Fitting a nanobody to a mixed greasy and charged surface

The target is nicotinate-nucleotide adenylyltransferase from Xanthomonas, an enzyme of NAD synthesis, and the binder is a nanobody. The site poses a mixed chemical problem. Leucines and alanines offer greasy surface that is best covered by other nonpolar groups, while arginines and acids nearby need partners of opposite charge. Stretches of exposed target backbone also offer hydrogen bonds. A good binder has to meet all three demands at once.

Every structure and every verdict below is computed; nothing here has been measured in a laboratory.

Target sequence: MPSLDFRFSGSPVPGPRSRTLHLIYGGTFDPIHNGHLAIARAARDAFAVPVRLMPAADPPHRQAPGADARQRCEMLALAIAGEAGLLLDRHELQRALAQPGVASYSIDTVRELRAELGPATSLALLIGADSLVGFNTWRDWRGLLDAVHLVVADRADSGWERALPAELAQALAGRWAASP
Starting nanobody sequence: QVQLVESGGGLVQAGGSLRLSCAVSGRTSDGYEMGWFRQAPGKEREFVAGIGALGDRTYVADSAKGRFTISRDNAKNSVYLQMDSLKPEDTALYYCAATNLYLYGSYYRVSEFSYWGQGTQVTVSS

Backbone model:
Amino acid sequence: MPSLDFRFSGSPVPGPRSRTLHLIYGGTFDPIHNGHLAIARAARDAFAVPVRLMPAADPPHRQAPGADARQRCEMLALAIAGEAGLLLDRHELQRALAQPGVASYSIDTVRELRAELGPATSLALLIGADSLVGFNTWRDWRGLLDAVHLVVADRADSGWERALPAELAQALAGRWAASP
Amino acid sequence: QVQLVESGGGLVQAGGSLRLSCAVSGRTSDGYEMGWFRQAPGKEREFVAGIGALGDRTYVADSAKGRFTISRDNAKNSVYLQMDSLKPEDTALYYCAATNLYLYGSYYRVSEFSYWGQGTQVTVSS
Repeated sequence: MPSLDFRFSGSPVPGPRSRTLHLIYGGTFDPIHNGHLAIARAARDAFAVPVRLMPAADPPHRQAPGADARQRCEMLALAIAGEAGLLLDRHELQRALAQPGVASYSIDTVRELRAELGPATSLALLIGADSLVGFNTWRDWRGLLDAVHLVVADRADSGWERALPAELAQALAGRWAASP
Repeated sequence: QVQLVESGGGLVQAGGSLRLSCAVSGRTSDGYEMGWFRQAPGKEREFVAGIGALGDRTYVADSAKGRFTISRDNAKNSVYLQMDSLKPEDTALYYCAATNLYLYGSYYRVSEFSYWGQGTQVTVSS
């Protein structure tokens, strides 16, 4: 297994080392694979909290090849079945079922979770370094940075920081926190 | 926003039975893992029984195993707790709870549930 490090982007909400940390690992998981599981397990162990894997809903037009959201959820459930500290969170899938044809965005999920959890719970979004490179294309990505702690899973010596778009690198400058 | 309303509590003699109901509104119930929890005076809230979103998995706490049965009727947006052979130590405020999480038995616990009803009182006299 490659070595994994976690970088932590600060937020005005309470820190991720709190016993009340709510840690979400969002992704398409199409399908879930050993790389996803390695990241989830490392984060669970590093932060000593459950990792809540949250599969993305299908886009409104569903253009991607592969499994639909329900199938991806079923494969994820099988892959993590019975494993302590790994949880499947169907929040985005259930919202999409209730709102057919409406696009689903992470900022909406984060706002809903904040409302559910209250102001005192730390909320963190776990993301791989590869996904972070495109983070500034996410809906209201600046609002996301203000609403959650961003936890970046990084393979040693990946050089991902040099691959960040300039505006994302500038927005993250000075936000990086010490490791847990 | 999902809303949960419990009913069916009351006073019952030891050895008797009660059926609790949890009405789910605001969202359909079939999207949620559901649980029943209880809190006796001076004690922490504890797990009683849980059921998967499709009704295909159930879990019952050891203290209630063989006596309580959880079920759901997603067409009626309702979850039920059938309580048989009631004992005075079953006296508590009973809560229905829901979560978006897909849970296994060890994770049917207070910290994993996001939505709660107001509770219904069950009192078992000796």

Residues are numbered sequentially along each chain, not by an antibody numbering scheme. In the starting model, the binder's third loop (CDR3) does most of the work. Its N100, L101 and Y102 run along target residues L87 to H91, its Y104 and Y107 reach target residues A77 to L87, its E112 pairs with the target's R52, and its Y115 meets the target's E116. From the first loop (CDR1), G31 and E33 contact the target's Q94 and R90.

Each design below changes the parent sequence, meaning the best sequence so far. A substitution is carried forward only if the modelled interaction gets stronger.

1. The first design makes the substitution S114R, near the end of CDR3. The modelled interaction gets weaker, and the parent sequence stays as it is. In the parent, S114 only grazes the target's E116. An arginine there could in principle attract that acid, but the model finds no placement for it that can be trusted. The contacts do not show why; a possible attraction of charges is evidently not enough.

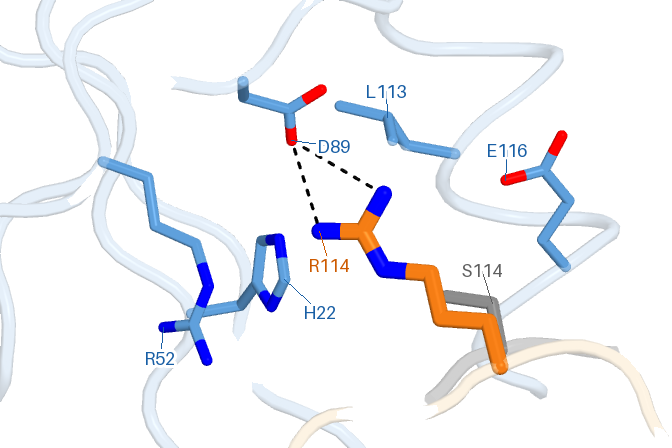
Close-up of S114R, with the old side chain in gray, the new one in orange and target residues H22, R52, D89, L113 and E116 in blue. Each close-up shows one of several predicted models, with close polar atoms joined by dashes; only those that persist from model to model count as bonds in the text.

2. Next comes N100L, at the start of the CDR3 stretch that lies along the target. The modelled interaction weakens, so N100 is kept. This asparagine shares a backbone-to-backbone hydrogen bond with the target's R90 and rests against R90 and H91. With leucine, no reliable arrangement emerges. A likely reason is that a greasy side chain is a poor match for these two polar neighbors.

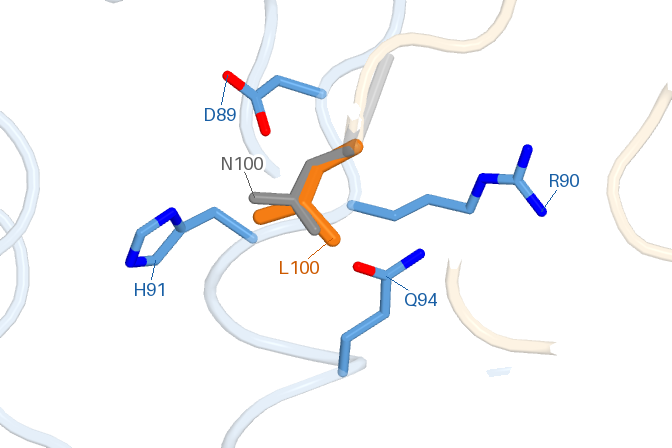
Close-up of N100L, the variant laid onto the earlier design's pose, with target residues D89, R90, H91 and Q94.

3. Y102L changes a tyrosine in the middle of CDR3. The modelled interaction is essentially unchanged, and the parent sequence keeps its tyrosine. Y102 covers the target's A77 and L88 and pairs backbone to backbone with L88. Leucine keeps both the pairing and the contact with L88 but loses A77, and the salt bridge between the binder's E33 and the target's R90 also disappears. Leucine is still nonpolar, which may be why the change costs so little.

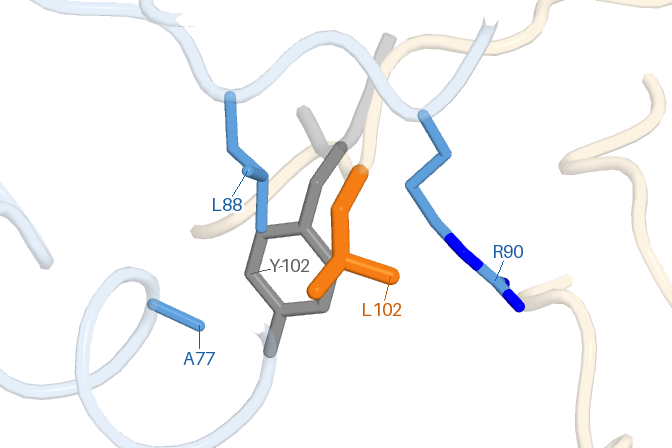
Close-up of Y102L, with target residues A77, L88 and R90.

4. Two positions further along CDR3, the substitution is Y104L. It makes the modelled interaction weaker and is not kept. The tyrosine's side chain hydrogen-bonds to the backbone of the target's A77, and its ring lies against A81 and G82. The leucine variant has no dependable pose. Leucine's side chain cannot form a hydrogen bond, which probably accounts for part of the loss.

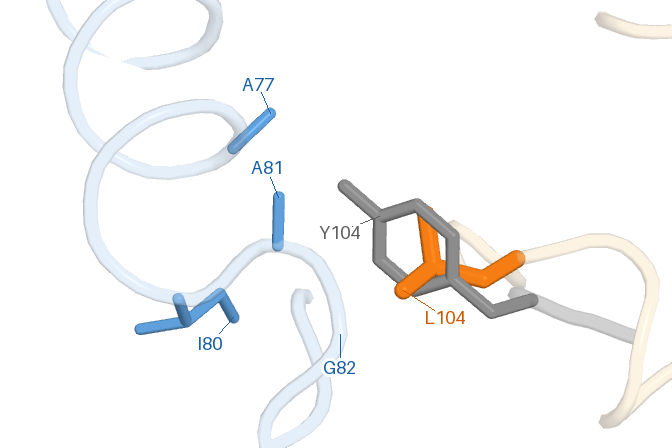
Close-up of Y104L, with target residues A77, I80, A81 and G82.

5. L101V trims a CDR3 leucine to the slightly smaller valine. The modelled interaction gets stronger, so V101 is carried forward into the parent sequence. Both side chains touch the same target residues, L87 and D89. Elsewhere the model actually loses contacts: the E33 salt bridge with the target's R90, and the packing of the binder's Y115 on the target's E116. The listed contacts therefore do not explain the gain.

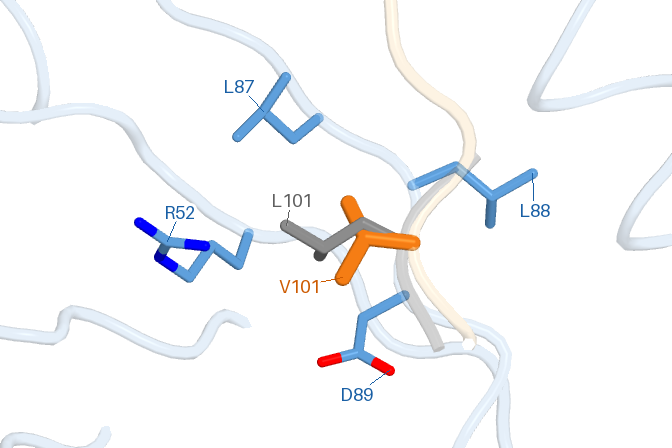
Close-up of L101V, with target residues R52, L87, L88 and D89.

6. Y102R returns to the middle of CDR3, now beside V101. The modelled interaction becomes much weaker, and Y102 remains. In the current parent, this tyrosine covers the target's A77, L88 and R90 and keeps its backbone pairing with L88. Arginine yields no trustworthy pose. Placing a positive charge next to the target's own R90, where an uncharged ring had been, is a plausible cause.

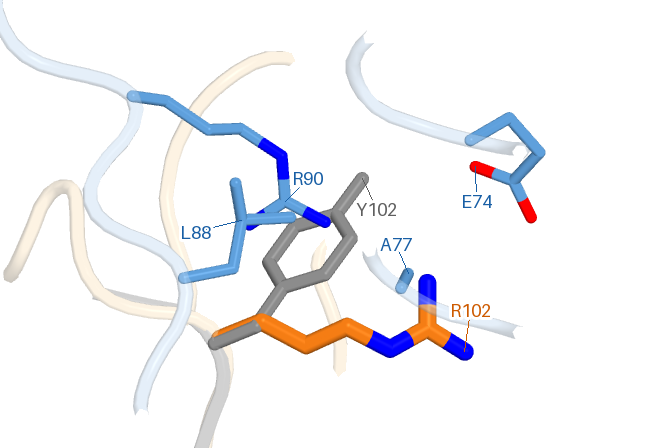
Close-up of Y102R, with target residues E74, A77, L88 and R90.

7. Y107E puts an acid in the later part of CDR3. The result is a weaker modelled interaction, and the parent sequence is retained. Y107's side chain hydrogen-bonds to the backbone of the target's G85 and its ring packs against L87. Glutamate merely brushes L87, and the binder's Y102 also loses its contact with the target's R90. A charged side chain is probably a poor cover for a leucine.

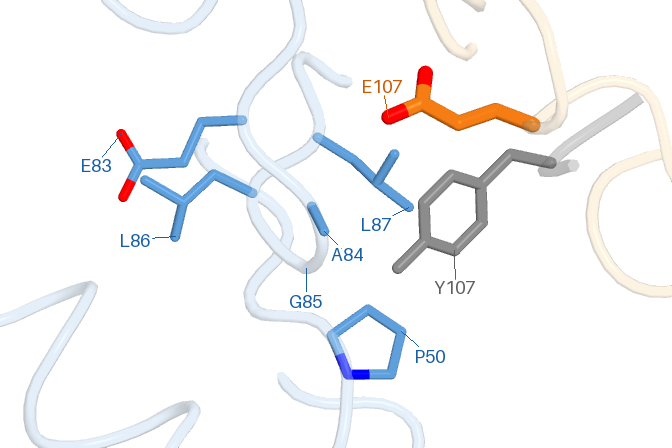
Close-up of Y107E, with target residues P50, E83, A84, G85, L86 and L87.

8. V110T exchanges a nonpolar CDR3 residue for a polar one of similar size. The modelled interaction stays about level, and V110 is kept. Neither side chain has a lasting contact with the target. Other parts of the interface do move: E33 regains its salt bridge with the target's R90 and N100 gains a hydrogen bond to H91, while Y102 loses its packing on R90. These shifts bring no clear net benefit.

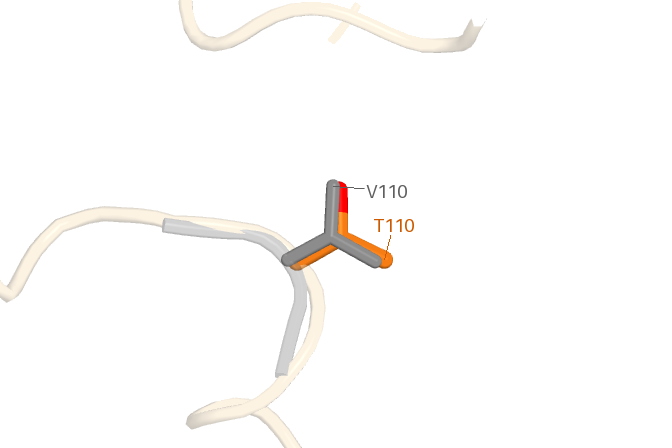
Close-up of V110T, with no target residue close enough to be drawn.

9. N100Y places a large aromatic residue where N100 meets the target. The modelled interaction is much weaker, and the asparagine stays. In this parent, N100 pairs backbone to backbone with the target's R90 and packs on H91 and Q94. The tyrosine variant gives no pose worth relying on. Tyrosine and the earlier leucine are both bulkier than asparagine, so limited room may be part of the problem.

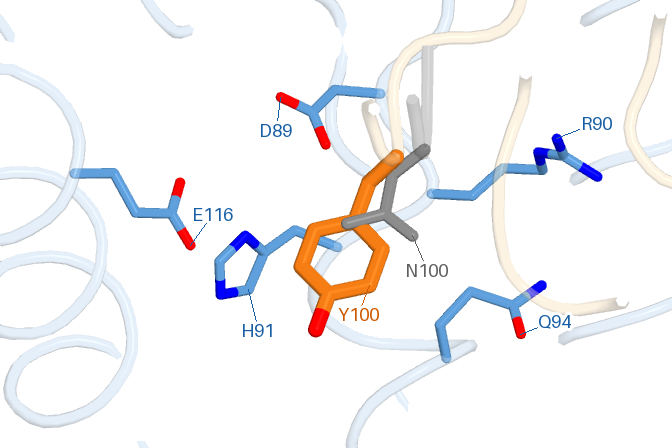
Close-up of N100Y, with target residues D89, R90, H91, Q94 and E116.

10. R109I replaces a charged CDR3 residue with a greasy one. The modelled interaction hardly changes, and R109 remains in the parent sequence. The arginine makes only a marginal contact with the target's P50, and isoleucine makes none that lasts. With so little interface at stake, a neutral result is unsurprising.

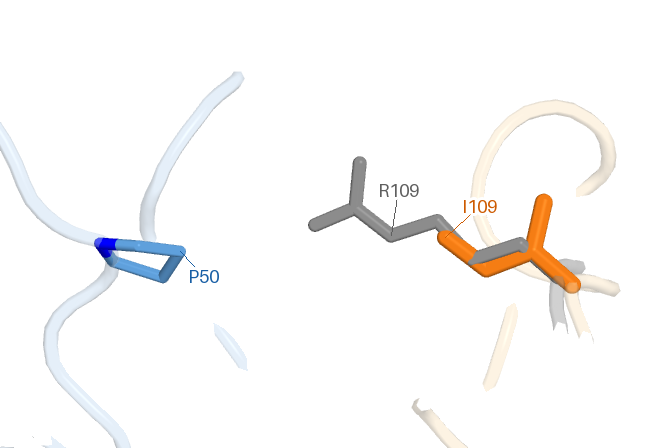
Close-up of R109I, with target residue P50.

11. G31A adds a single methyl group in CDR1. The modelled interaction comes out about the same, so G31 is kept. In the parent, the backbone of G31 hydrogen-bonds to the target's R90; A31 has no steady contact. The whole pose shifts as well, costing V101 its contact with the target's D89 and Y107 its contacts with G85 and L87. Why these losses carry no clear penalty is not evident from the contacts.

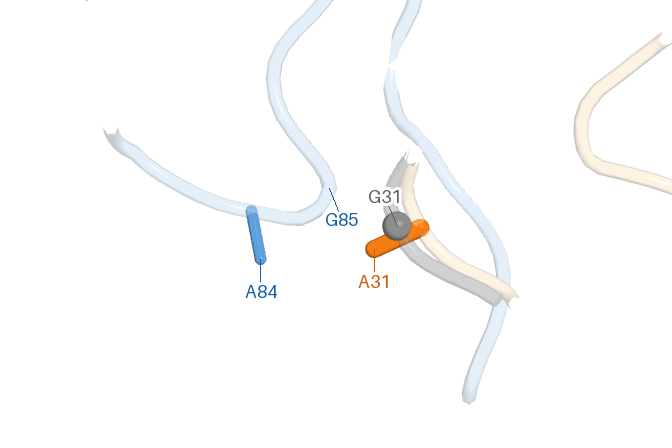
Close-up of G31A, the old binder laid onto the new pose, with target residues A84 and G85.

12. Y104N tests a small polar side chain at a CDR3 position already tried with leucine. The modelled interaction weakens, and Y104 stays. In the current parent, the tyrosine packs on the target's G82. Asparagine leaves the model without a confident placement. Leucine is greasy but cannot hydrogen-bond, while asparagine can hydrogen-bond but has no ring, so tyrosine's combination of the two may be what matters.

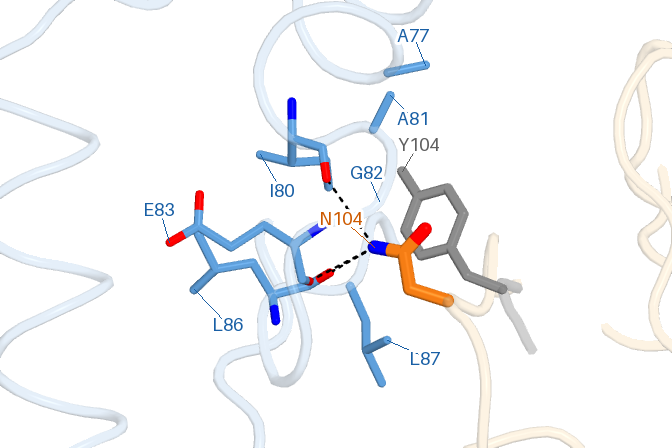
Close-up of Y104N, with target residues A77, I80, A81, G82, E83, L86 and L87.

13. E112Y removes an acid from the far end of CDR3. The modelled interaction becomes much weaker, and the binder keeps its E112. That glutamate forms a salt bridge with the target's R52. Tyrosine carries no negative charge to replace it, and the model cannot settle on a pose. Losing the charge pair is the likeliest explanation.

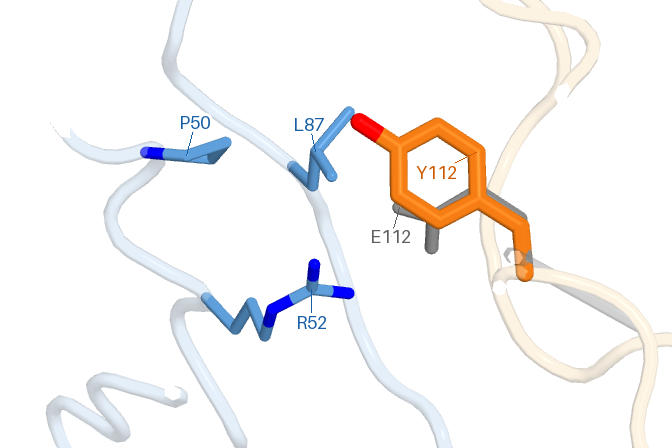
Close-up of E112Y, the variant laid onto the earlier design's pose, with target residues P50, R52 and L87.

14. Y102P tries proline in the middle of CDR3. Again the modelled interaction is much weaker, and the parent sequence is unchanged. Y102 packs on the target's A77, L88 and R90 and pairs with L88 through its backbone. No credible pose survives with proline. Its rigid ring restricts the backbone, which probably suits this paired stretch badly.

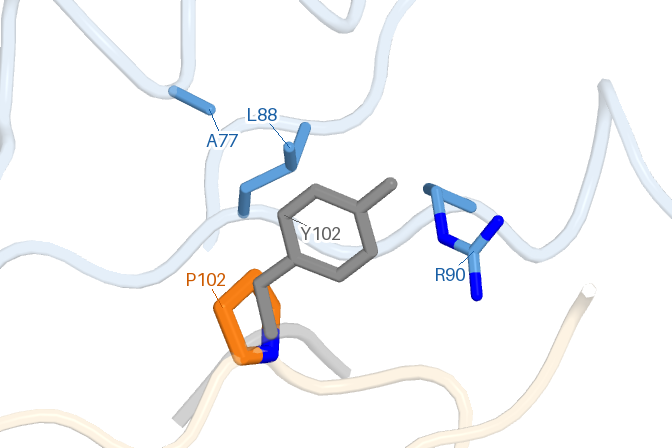
Close-up of Y102P, the variant laid onto the earlier design's pose, with target residues A77, L88 and R90.

15. Y107S shortens a CDR3 tyrosine to a small polar residue. The modelled interaction gets weaker, and Y107 is kept. Both of the tyrosine's contacts, the hydrogen bond to the backbone of the target's G85 and the packing on L87, vanish. E33 regains its salt bridge with the target's R90, but this does not make up the difference. Serine is probably too small to cover the leucine.

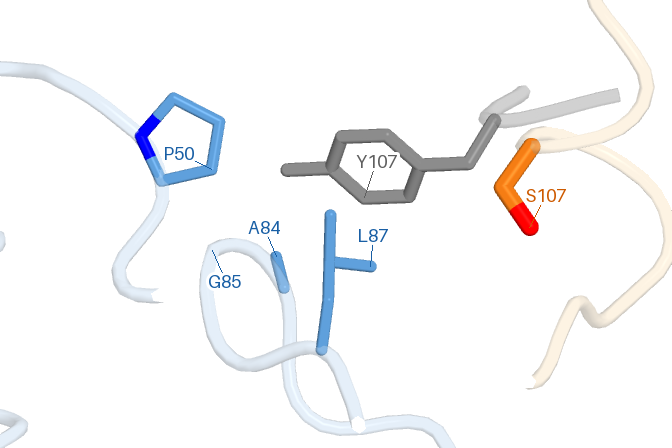
Close-up of Y107S, with target residues P50, A84, G85 and L87.

16. L54W puts a large aromatic residue in the second loop, CDR2. The modelled interaction gets stronger, and W54 joins V101 in the parent sequence. L54 had no steady contact, whereas W54 packs on the target's R70, C73 and E74. The pose shifts too. The binder's R27 now packs on the target's R95 and forms a salt bridge with the target's E112, and the backbone of T28 hydrogen-bonds to Q94. In exchange, V101 loses D89 and Y107 loses G85 and L87. Tryptophan's broad surface is a likely contributor, though the shift prevents a clean accounting.

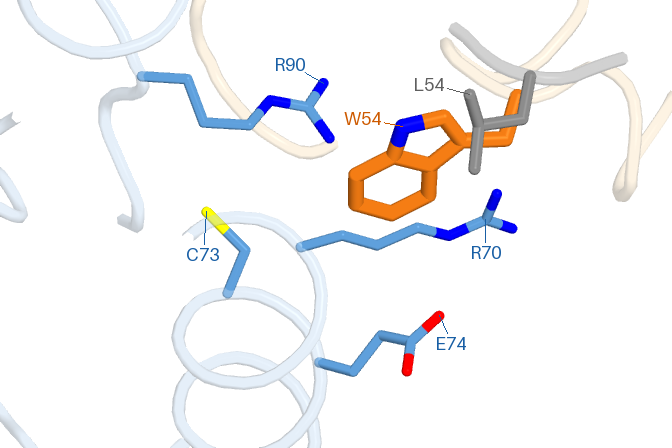
Close-up of L54W, the old binder laid onto the new pose, with target residues R70, C73, E74 and R90.

17. G31Y gives CDR1 a large aromatic side chain, on the parent that now holds V101 and W54. The modelled interaction gets stronger, and Y31 is carried forward. The glycine only skims the target's R90, Q94 and L97. Y31 packs on all three and on L93, and its backbone hydrogen-bonds to R90. The pose shifts again, and some neighboring contacts go: R27 with A98, T28 with L97, and a hydrogen bond from Y32 to Q94. The added aromatic surface probably outweighs them.

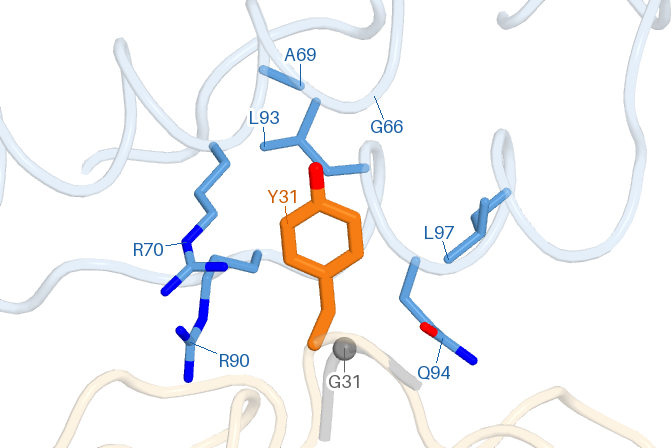
Close-up of G31Y, with target residues G66, A69, R70, R90, L93, Q94 and L97.

The best design overall combines L101V, L54W and G31Y. Its modelled interaction is much stronger than that of the starting nanobody, and the model is moderately confident in the interface.

Final nanobody sequence: QVQLVESGGGLVQAGGSLRLSCAVSGRTSDYYEMGWFRQAPGKEREFVAGIGAWGDRTYVADSAKGRFTISRDNAKNSVYLQMDSLKPEDTALYYCAATNVYLYGSYYRVSEFSYWGQGTQVTVSS

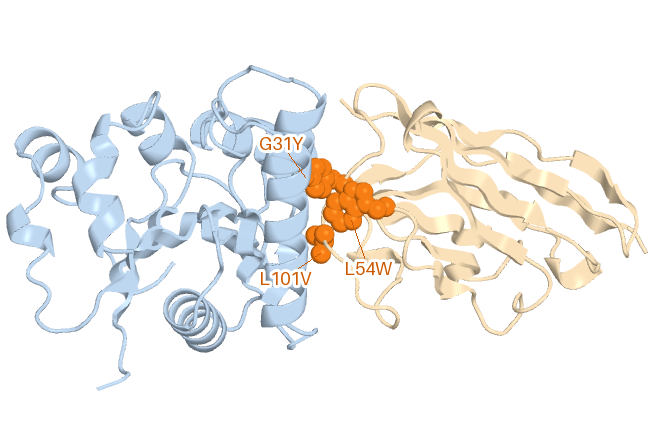
The whole final complex, with the target in pale blue, the binder in pale orange and the side chains that differ from the start as orange spheres.

What this target wants from a binder, as far as the predictions go, is a CDR3 that keeps its close fit and outer loops that add aromatic surface. At position 100 they favor asparagine over leucine or tyrosine. At 101 they favor valine over leucine, for reasons the contacts leave open. Position 102 needs an uncharged, nonpolar side chain: tyrosine and leucine come out about equal, while arginine and proline do badly. Position 104 calls for tyrosine, which both packs and hydrogen-bonds; neither leucine nor asparagine replaces it.

Two lessons depend on the earlier pose. Tyrosine at 107 beats glutamate and serine, and an acid at 112 beats tyrosine, but neither residue shows its original contacts in the final model, and neither was retested there.

In the outer loops, the predictions favor tryptophan at 54 and tyrosine at 31, which bring aromatic surface to the target's helices. Alanine at 31 made no difference, although it was tried before W54 was present. Because the pose moved with both W54 and Y31, their own contacts may not account for the whole gain.

The predictions also advise against arginine at 114, even with an acid nearby. Positions 109 and 110 tolerated the one change each received, so they offer little to gain or lose on this evidence.